The target is a thioredoxin-like protein from Gymnophiona: MVVREITSEEMFHQVLMMSYGTPVIAIFKASWCGACNSIIPYFHDLSNQFNGFLFLEIDVNKVQVLFDSFGIGLYPTFILFKGGYKRSEFNGADPSRLQAEIENLNNY

The starting nanobody, numbered sequentially along the chain: EVQLVESGGGLVQAGGSLRLSCAASGSISGFIFMGWYRQAPGKQRVVVASISGSGSTTYSNSVKGRFTISRDNAKNTVYLQMNSLKPEDTAVYYCWLIDPDYNVYWGQGTQVTVSS

Co-folded model of the target and the binder:
Amino acid sequence: MVVREITSEEMFHQVLMMSYGTPVIAIFKASWCGACNSIIPYFHDLSNQFNGFLFLEIDVNKVQVLFDSFGIGLYPTFILFKGGYKRSEFNGADPSRLQAEIENLNNY
Amino acid sequence: EVQLVESGGGLVQAGGSLRLSCAASGSISGFIFMGWYRQAPGKQRVVVASISGSGSTTYSNSVKGRFTISRDNAKNTVYLQMNSLKPEDTAVYYCWLIDPDYNVYWGQGTQVTVSS
């Protein structure tokens, strides 16, 4: 599965609508963030392992309005959606937690 | 829990008009985005029109000038006025809503059939 870059707030809203039953995991990141850069390769690897999930990258330098909307002040922050609901939100570059949260999304 | 109920679909001759309604009920605190999409048999979903909580509207190119989205905030209801209908507008029309917490809700759909 290819990670999709979100380039506007409108695109994000439409992706959420189109996801319907597809689990969605979004990373809120910045290009200057060392912790983000350390986990992003693993985020991409997970997108290949979890083919039924929609993986999104959201960069503060490109779509700051979404960071404001979600109140994001820590990088990286991950937000997981399924069935139209936000199911999980957490921060930090923790590969084990990221994988566990993705696996738990199937329980919704 | 939020529920979306569409109404106003039906059979109409080409050139005619229909007005769809989508009422949101339940534990709703408002919306940041509502819209309509449609799905014809064997085809993918296509966004038709949307309206933000501030009232800004967008339309797909295929419906611009023919369809109008509007809302009644007091009733948490959005409308789609469909004029100059064409057979290619035949589809199941669904509404969706995104609330301030970014929960997404989808309606069950209403059939619109436009005969030539």

All structures and binding effects here come from prediction, not from experiments.

## Design 1

With the nanobody replacements F33->R, D99->N and Y102->W, computed binding goes up. In CDR1, R33 keeps the phenylalanine's contact with target H13 and adds a hydrogen bond. In CDR3, W102 gives up tyrosine's hydrogen bond to target S69, but its larger ring reaches H13 and L16 as well as F12 and F70. Position 99 has no lasting contact either way. The credit can't be divided, and all three carry into the new baseline.

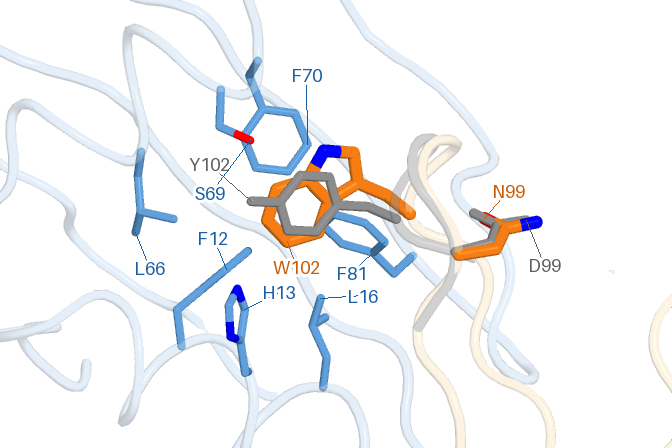
Y102->W and D99->N near target F12, H13, L16 and F70, with old side chains gray, new ones orange and target residues blue. Only one of the repeated predictions is pictured each time, with dashes for its possible hydrogen bonds; the text goes by what most predictions agree on, which may be fewer bonds.

## Design 2

T58->K with W96->F scores far below the baseline in predicted binding. T58 in CDR2 hydrogen-bonds to target E10, and W96 in CDR3 lies against target M17. Lysine looks a natural partner for glutamate, but the model can't place this variant reliably. Losing the broad tryptophan face against methionine may be responsible.

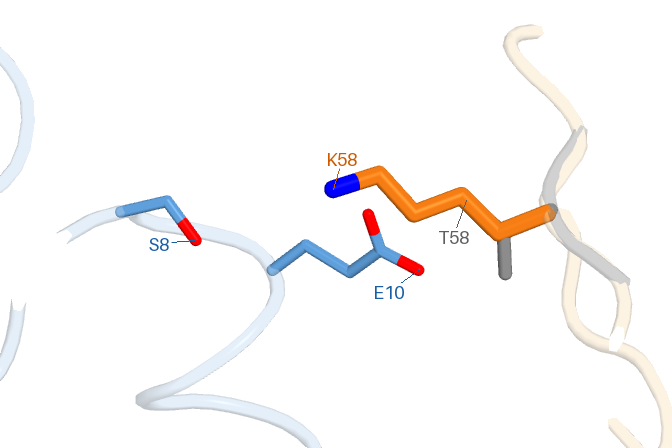
T58->K beside target S8 and E10, overlaid on the earlier pose.

## Design 3

Computed binding drops sharply with R33->M, W96->S and V104->I. Methionine can't reproduce the arginine's hydrogen bond to target H13, and serine offers M17 little surface. Isoleucine adds bulk where CDR3's V104 meets target L16 and G84. With the binding mode uncertain, none can be singled out.

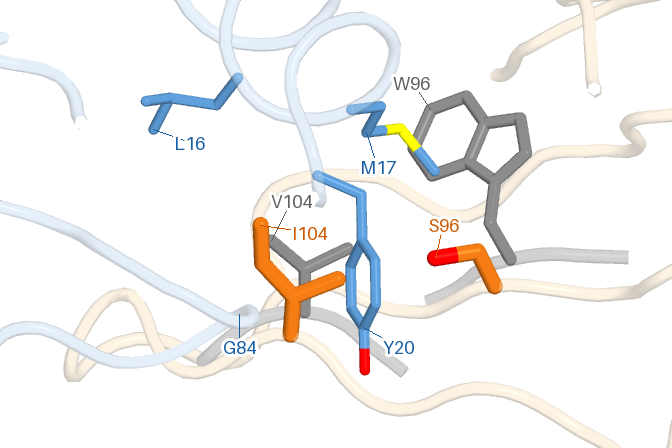
V104->I and W96->S near target L16, M17, Y20 and G84.

## Design 4

Next come R33->I, T58->S and Y105->D, and predicted binding falls steeply. The H13 hydrogen bond is again unavailable, while serine keeps the hydroxyl that T58 offers target E10 but lacks its methyl. Y105 in CDR3 only grazes target Y85, so any harm from aspartate could involve charge or loop shape. No dependable pose emerges.

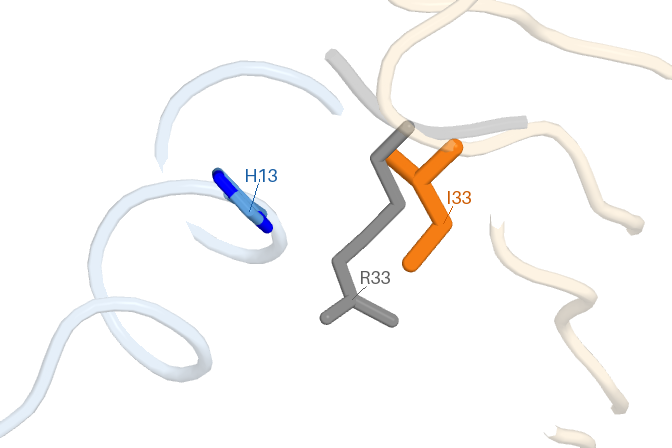
R33->I beside target H13.

## Design 5

Combining I32->S, I98->Q and V104->Q sends computed binding far down. The isoleucines, in CDR1 and CDR3, both rest on target H13, and V104 covers L16. Making all three polar probably strips away too much hydrophobic contact, though the new placement is too uncertain to confirm that.

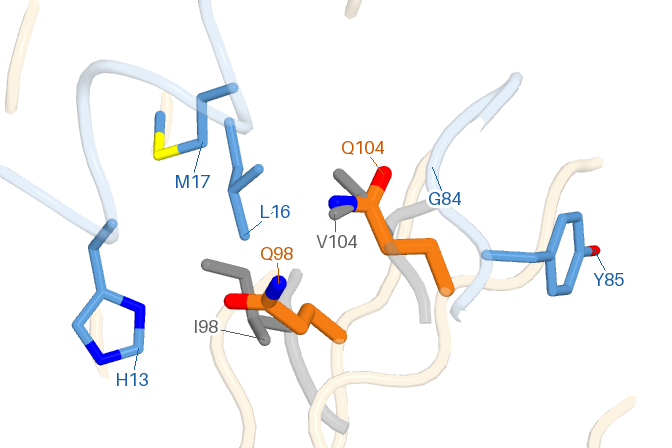
V104->Q and I98->Q near target H13, L16, M17 and G84.

## Design 6

The pair T58->G and W102->F scores far below the baseline in modelled binding. Glycine removes the side chain that meets target E10 and may loosen CDR2. Phenylalanine remains aromatic for target F12 and F70, but is smaller and has no polar group. The variant has no convincing pose, leaving the cause open.

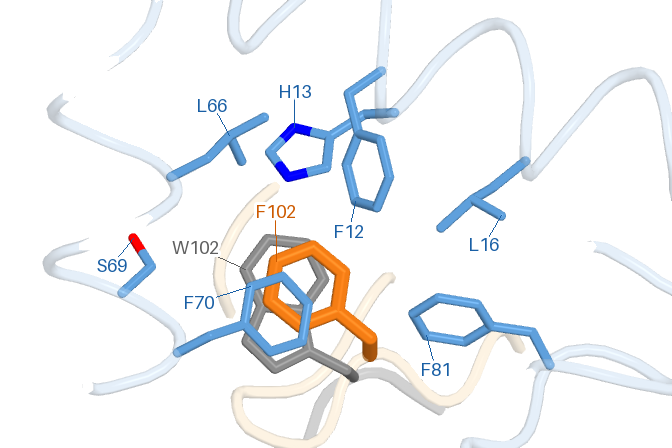
W102->F near target F12, H13, L16 and F70.

## Design 7

R33->S with W102->Y leaves computed binding about level, and the baseline stays. S33 still touches target H13, without the hydrogen bond. Y102 meets target F12, S69 and F70 instead of reaching H13 and L16, and nanobody N103 loses a hydrogen bond to the target's K86 backbone. Apparently neither arginine nor tryptophan is indispensable.

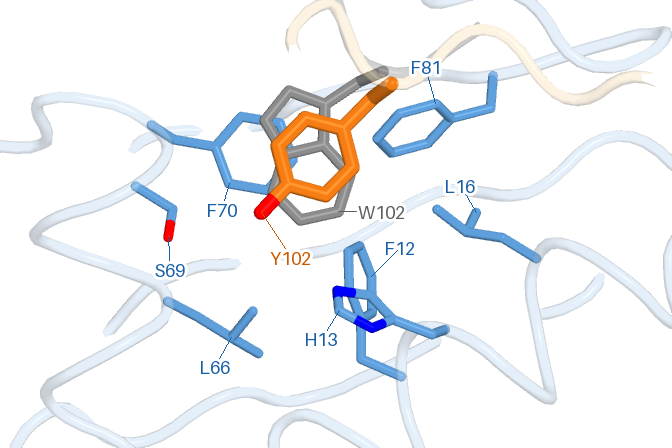
W102->Y near target F12, L16, S69 and F70.

## Design 8

Predicted binding goes down with R33->V and V104->I. V33 touches target H13 but can't hydrogen-bond to it. I104 retains valine's contacts with L16 and G84, including the backbone-to-backbone hydrogen bond, while framework W106 loses touch with target G83. Since design 7 does without the H13 bond, crowding at 104 is a plausible contributor.

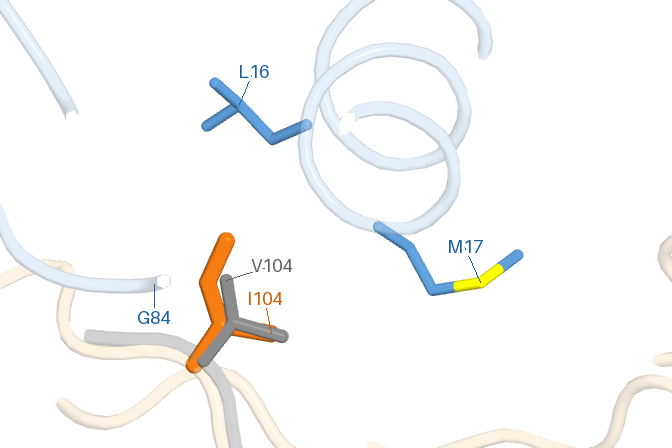
V104->I near target L16, M17 and G84.

## Design 9

For I98->F plus Y105->R, computed binding goes down a long way. A rigid ring may not fit where I98 meets target H13, and arginine puts a charge at the edge near target Y85. Both explanations are tentative, because the model finds no reliable arrangement.

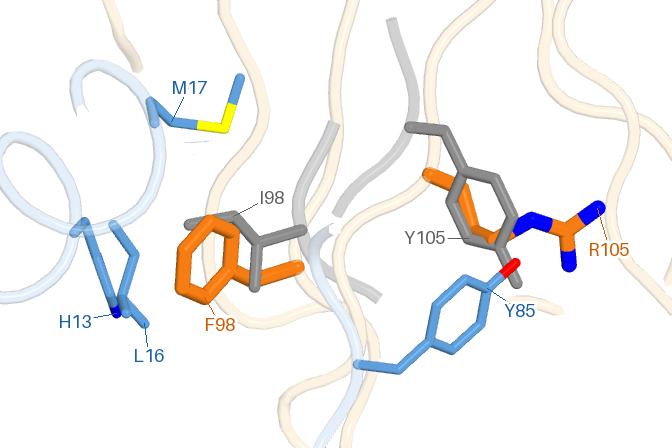
I98->F and Y105->R near target H13, L16, M17 and Y85.

## Design 10

I32->Q and T58->P together score above the baseline in predicted binding. Q32 trades isoleucine's firmer contact with target H13 for light touches on H13 and S69. P58 still lies against E10, so threonine's hydrogen bond there is dispensable. Nanobody R33 now reaches E10 too, a favorable charge pairing, and framework V47 gains target Q14, although the K86 hydrogen bond and G83 contact go. Proline may help by stiffening CDR2. Both replacements join the baseline.

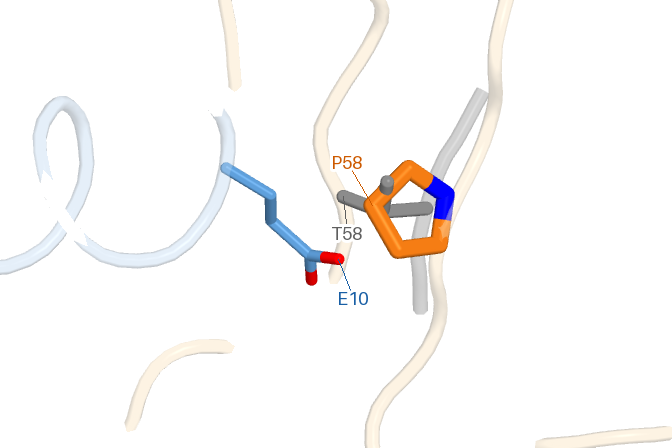
T58->P beside target E10.

## Design 11

With P58->L and Y105->Q, modelled binding falls heavily. Leucine exchanges the compact ring beside target E10 for a longer, flexible group, and glutamine removes the aromatic ring that brushes target Y85. The pose is unresolved, so either could be responsible.

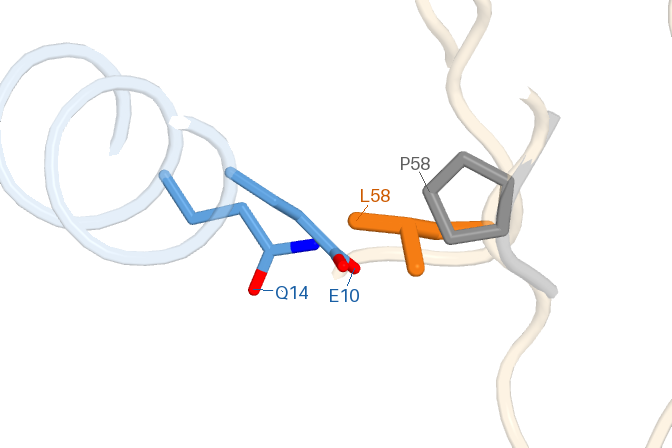
P58->L near target E10 and Q14, overlaid on the earlier pose.

## Design 12

Replacing two CDR3 neighbors, W102->L and N103->S, takes computed binding far below the baseline. W102 spans target F12, H13, L16, S69 and F70, while N103 rests on Y85. Both new side chains are smaller and probably cover less, though no trustworthy pose shows this.

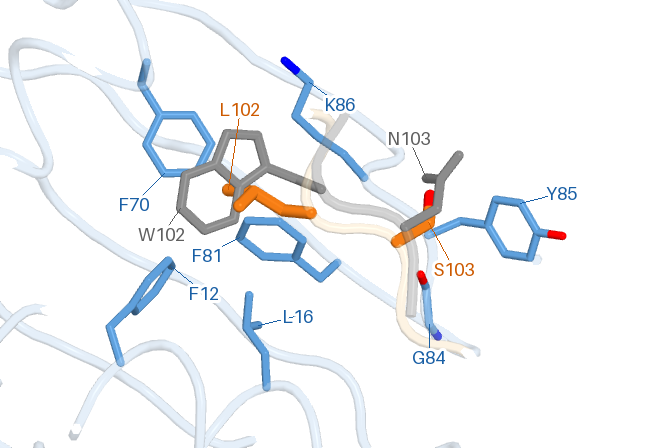
W102->L and N103->S near target F12, F70 and Y85, overlaid on the earlier pose.

## Design 13

Q32->N, P58->H and W102->Q bring a large drop in predicted binding. Asparagine shortens the reach toward target S69, histidine adds bulk beside E10, and glutamine offers a polar amide to the hydrophobic F12/F70 patch. That mismatch is a likely suspect, but the model can't settle on a placement.

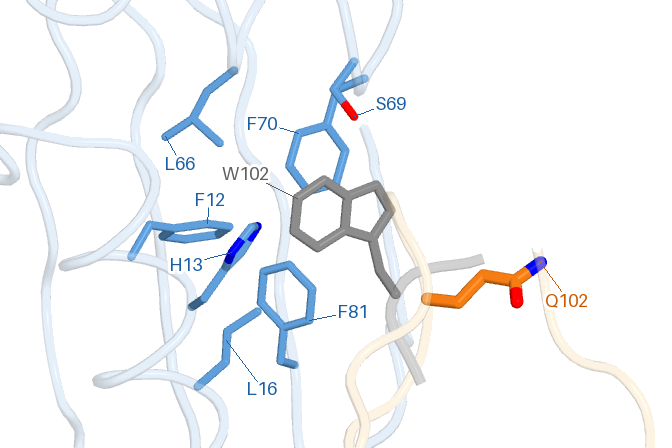
W102->Q near target F12, L16 and F70, overlaid on the earlier pose.

## Design 14

Computed binding goes down sharply for R33->H with N103->T. Histidine lacks the length and steady positive charge that R33 presents to target E10 and H13. Threonine introduces branching near the backbone beside target Y85. Without a credible pose, their effects can't be separated.

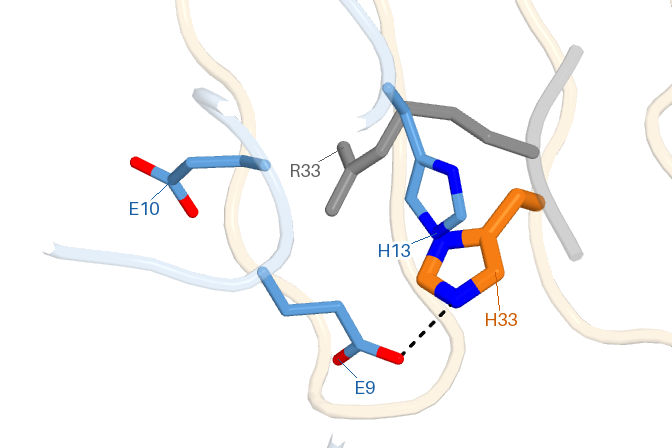
R33->H near target E9, E10 and H13.

## Design 15

With P100->K and W102->Y, computed binding goes up. Y102 gives up target H13 and L16, keeps F12 and F70, and hydrogen-bonds to S69. Nanobody Q32 now bonds to S69 as well. CDR3 position 100 has no persistent contact before or after, so any contribution may come through loop shape or charge. Tyrosine brings no net gain in design 7, suggesting that context matters. This pair becomes the baseline.

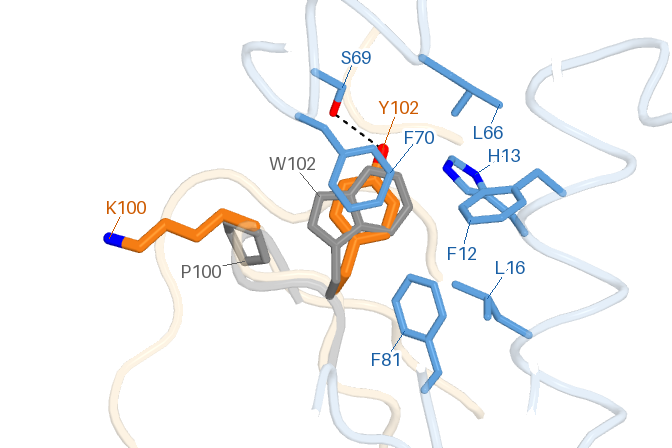
W102->Y and P100->K near target F12, S69 and F70.

## Design 16

Y102->K with N103->M scores far below the baseline in predicted binding. Lysine puts a charge where the ring meets target F12 and F70, and removes the hydroxyl bonded to S69. Methionine replaces the amide beside Y85. The docking is uncertain, but the charge seems a poor match.

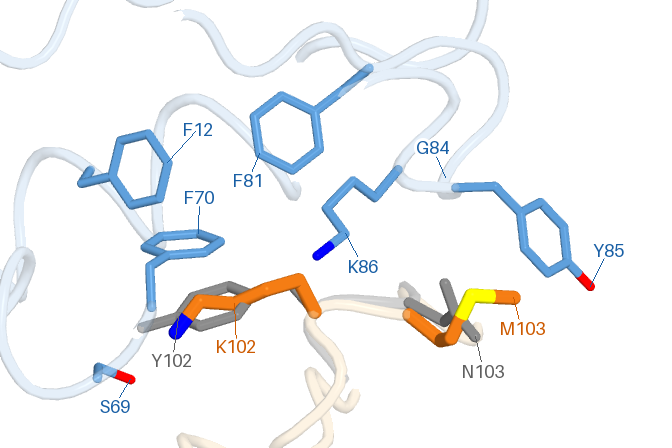
Y102->K and N103->M near target F12, F70 and Y85, overlaid on the earlier pose.

## What the predictions favor

Design 15 is the best overall, with a confidently modelled interface and computed binding far above the start. It carries I32->Q, F33->R, T58->P, D99->N and P100->K, with the original tyrosine at 102.

Its sequence: EVQLVESGGGLVQAGGSLRLSCAASGSISGFQRMGWYRQAPGKQRVVVASISGSGSTPYSNSVKGRFTISRDNAKNTVYLQMNSLKPEDTAVYYCWLINKDYNVYWGQGTQVTVSS

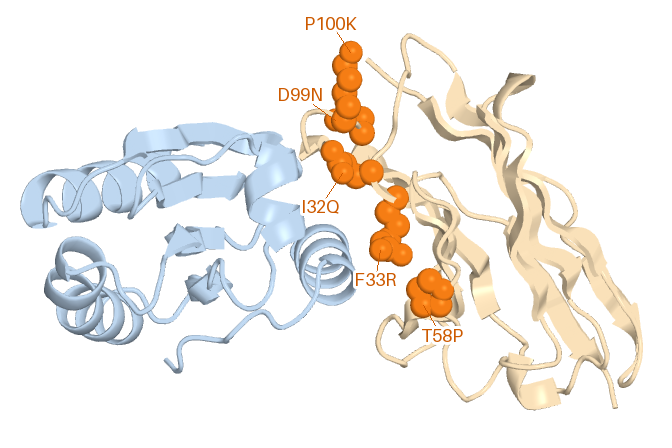
The final complex, target pale blue and nanobody pale orange, with side chains that differ from the start as orange spheres.

The predictions favor a large aromatic with a polar group, tyrosine or tryptophan, at nanobody 102 against target F12 and F70. They retain W96 on target M17, I98 on H13, N103 on Y85, and compact V104 on L16, its backbone bonded to G84. Framework Y37, R45, V47 and W106, never varied, together cover target Q14, M17, M18 and Y20.

Around that core, the favored combination is Q32 bonding to target S69, R33 reaching E10 and H13, and compact P58 beside E10.

The predictions argue against shrinking W96, putting non-aromatic residues at 102, or replacing I98, N103, V104 or Y105. Every such replacement comes with other changes, so these warnings apply most firmly to the combinations tried.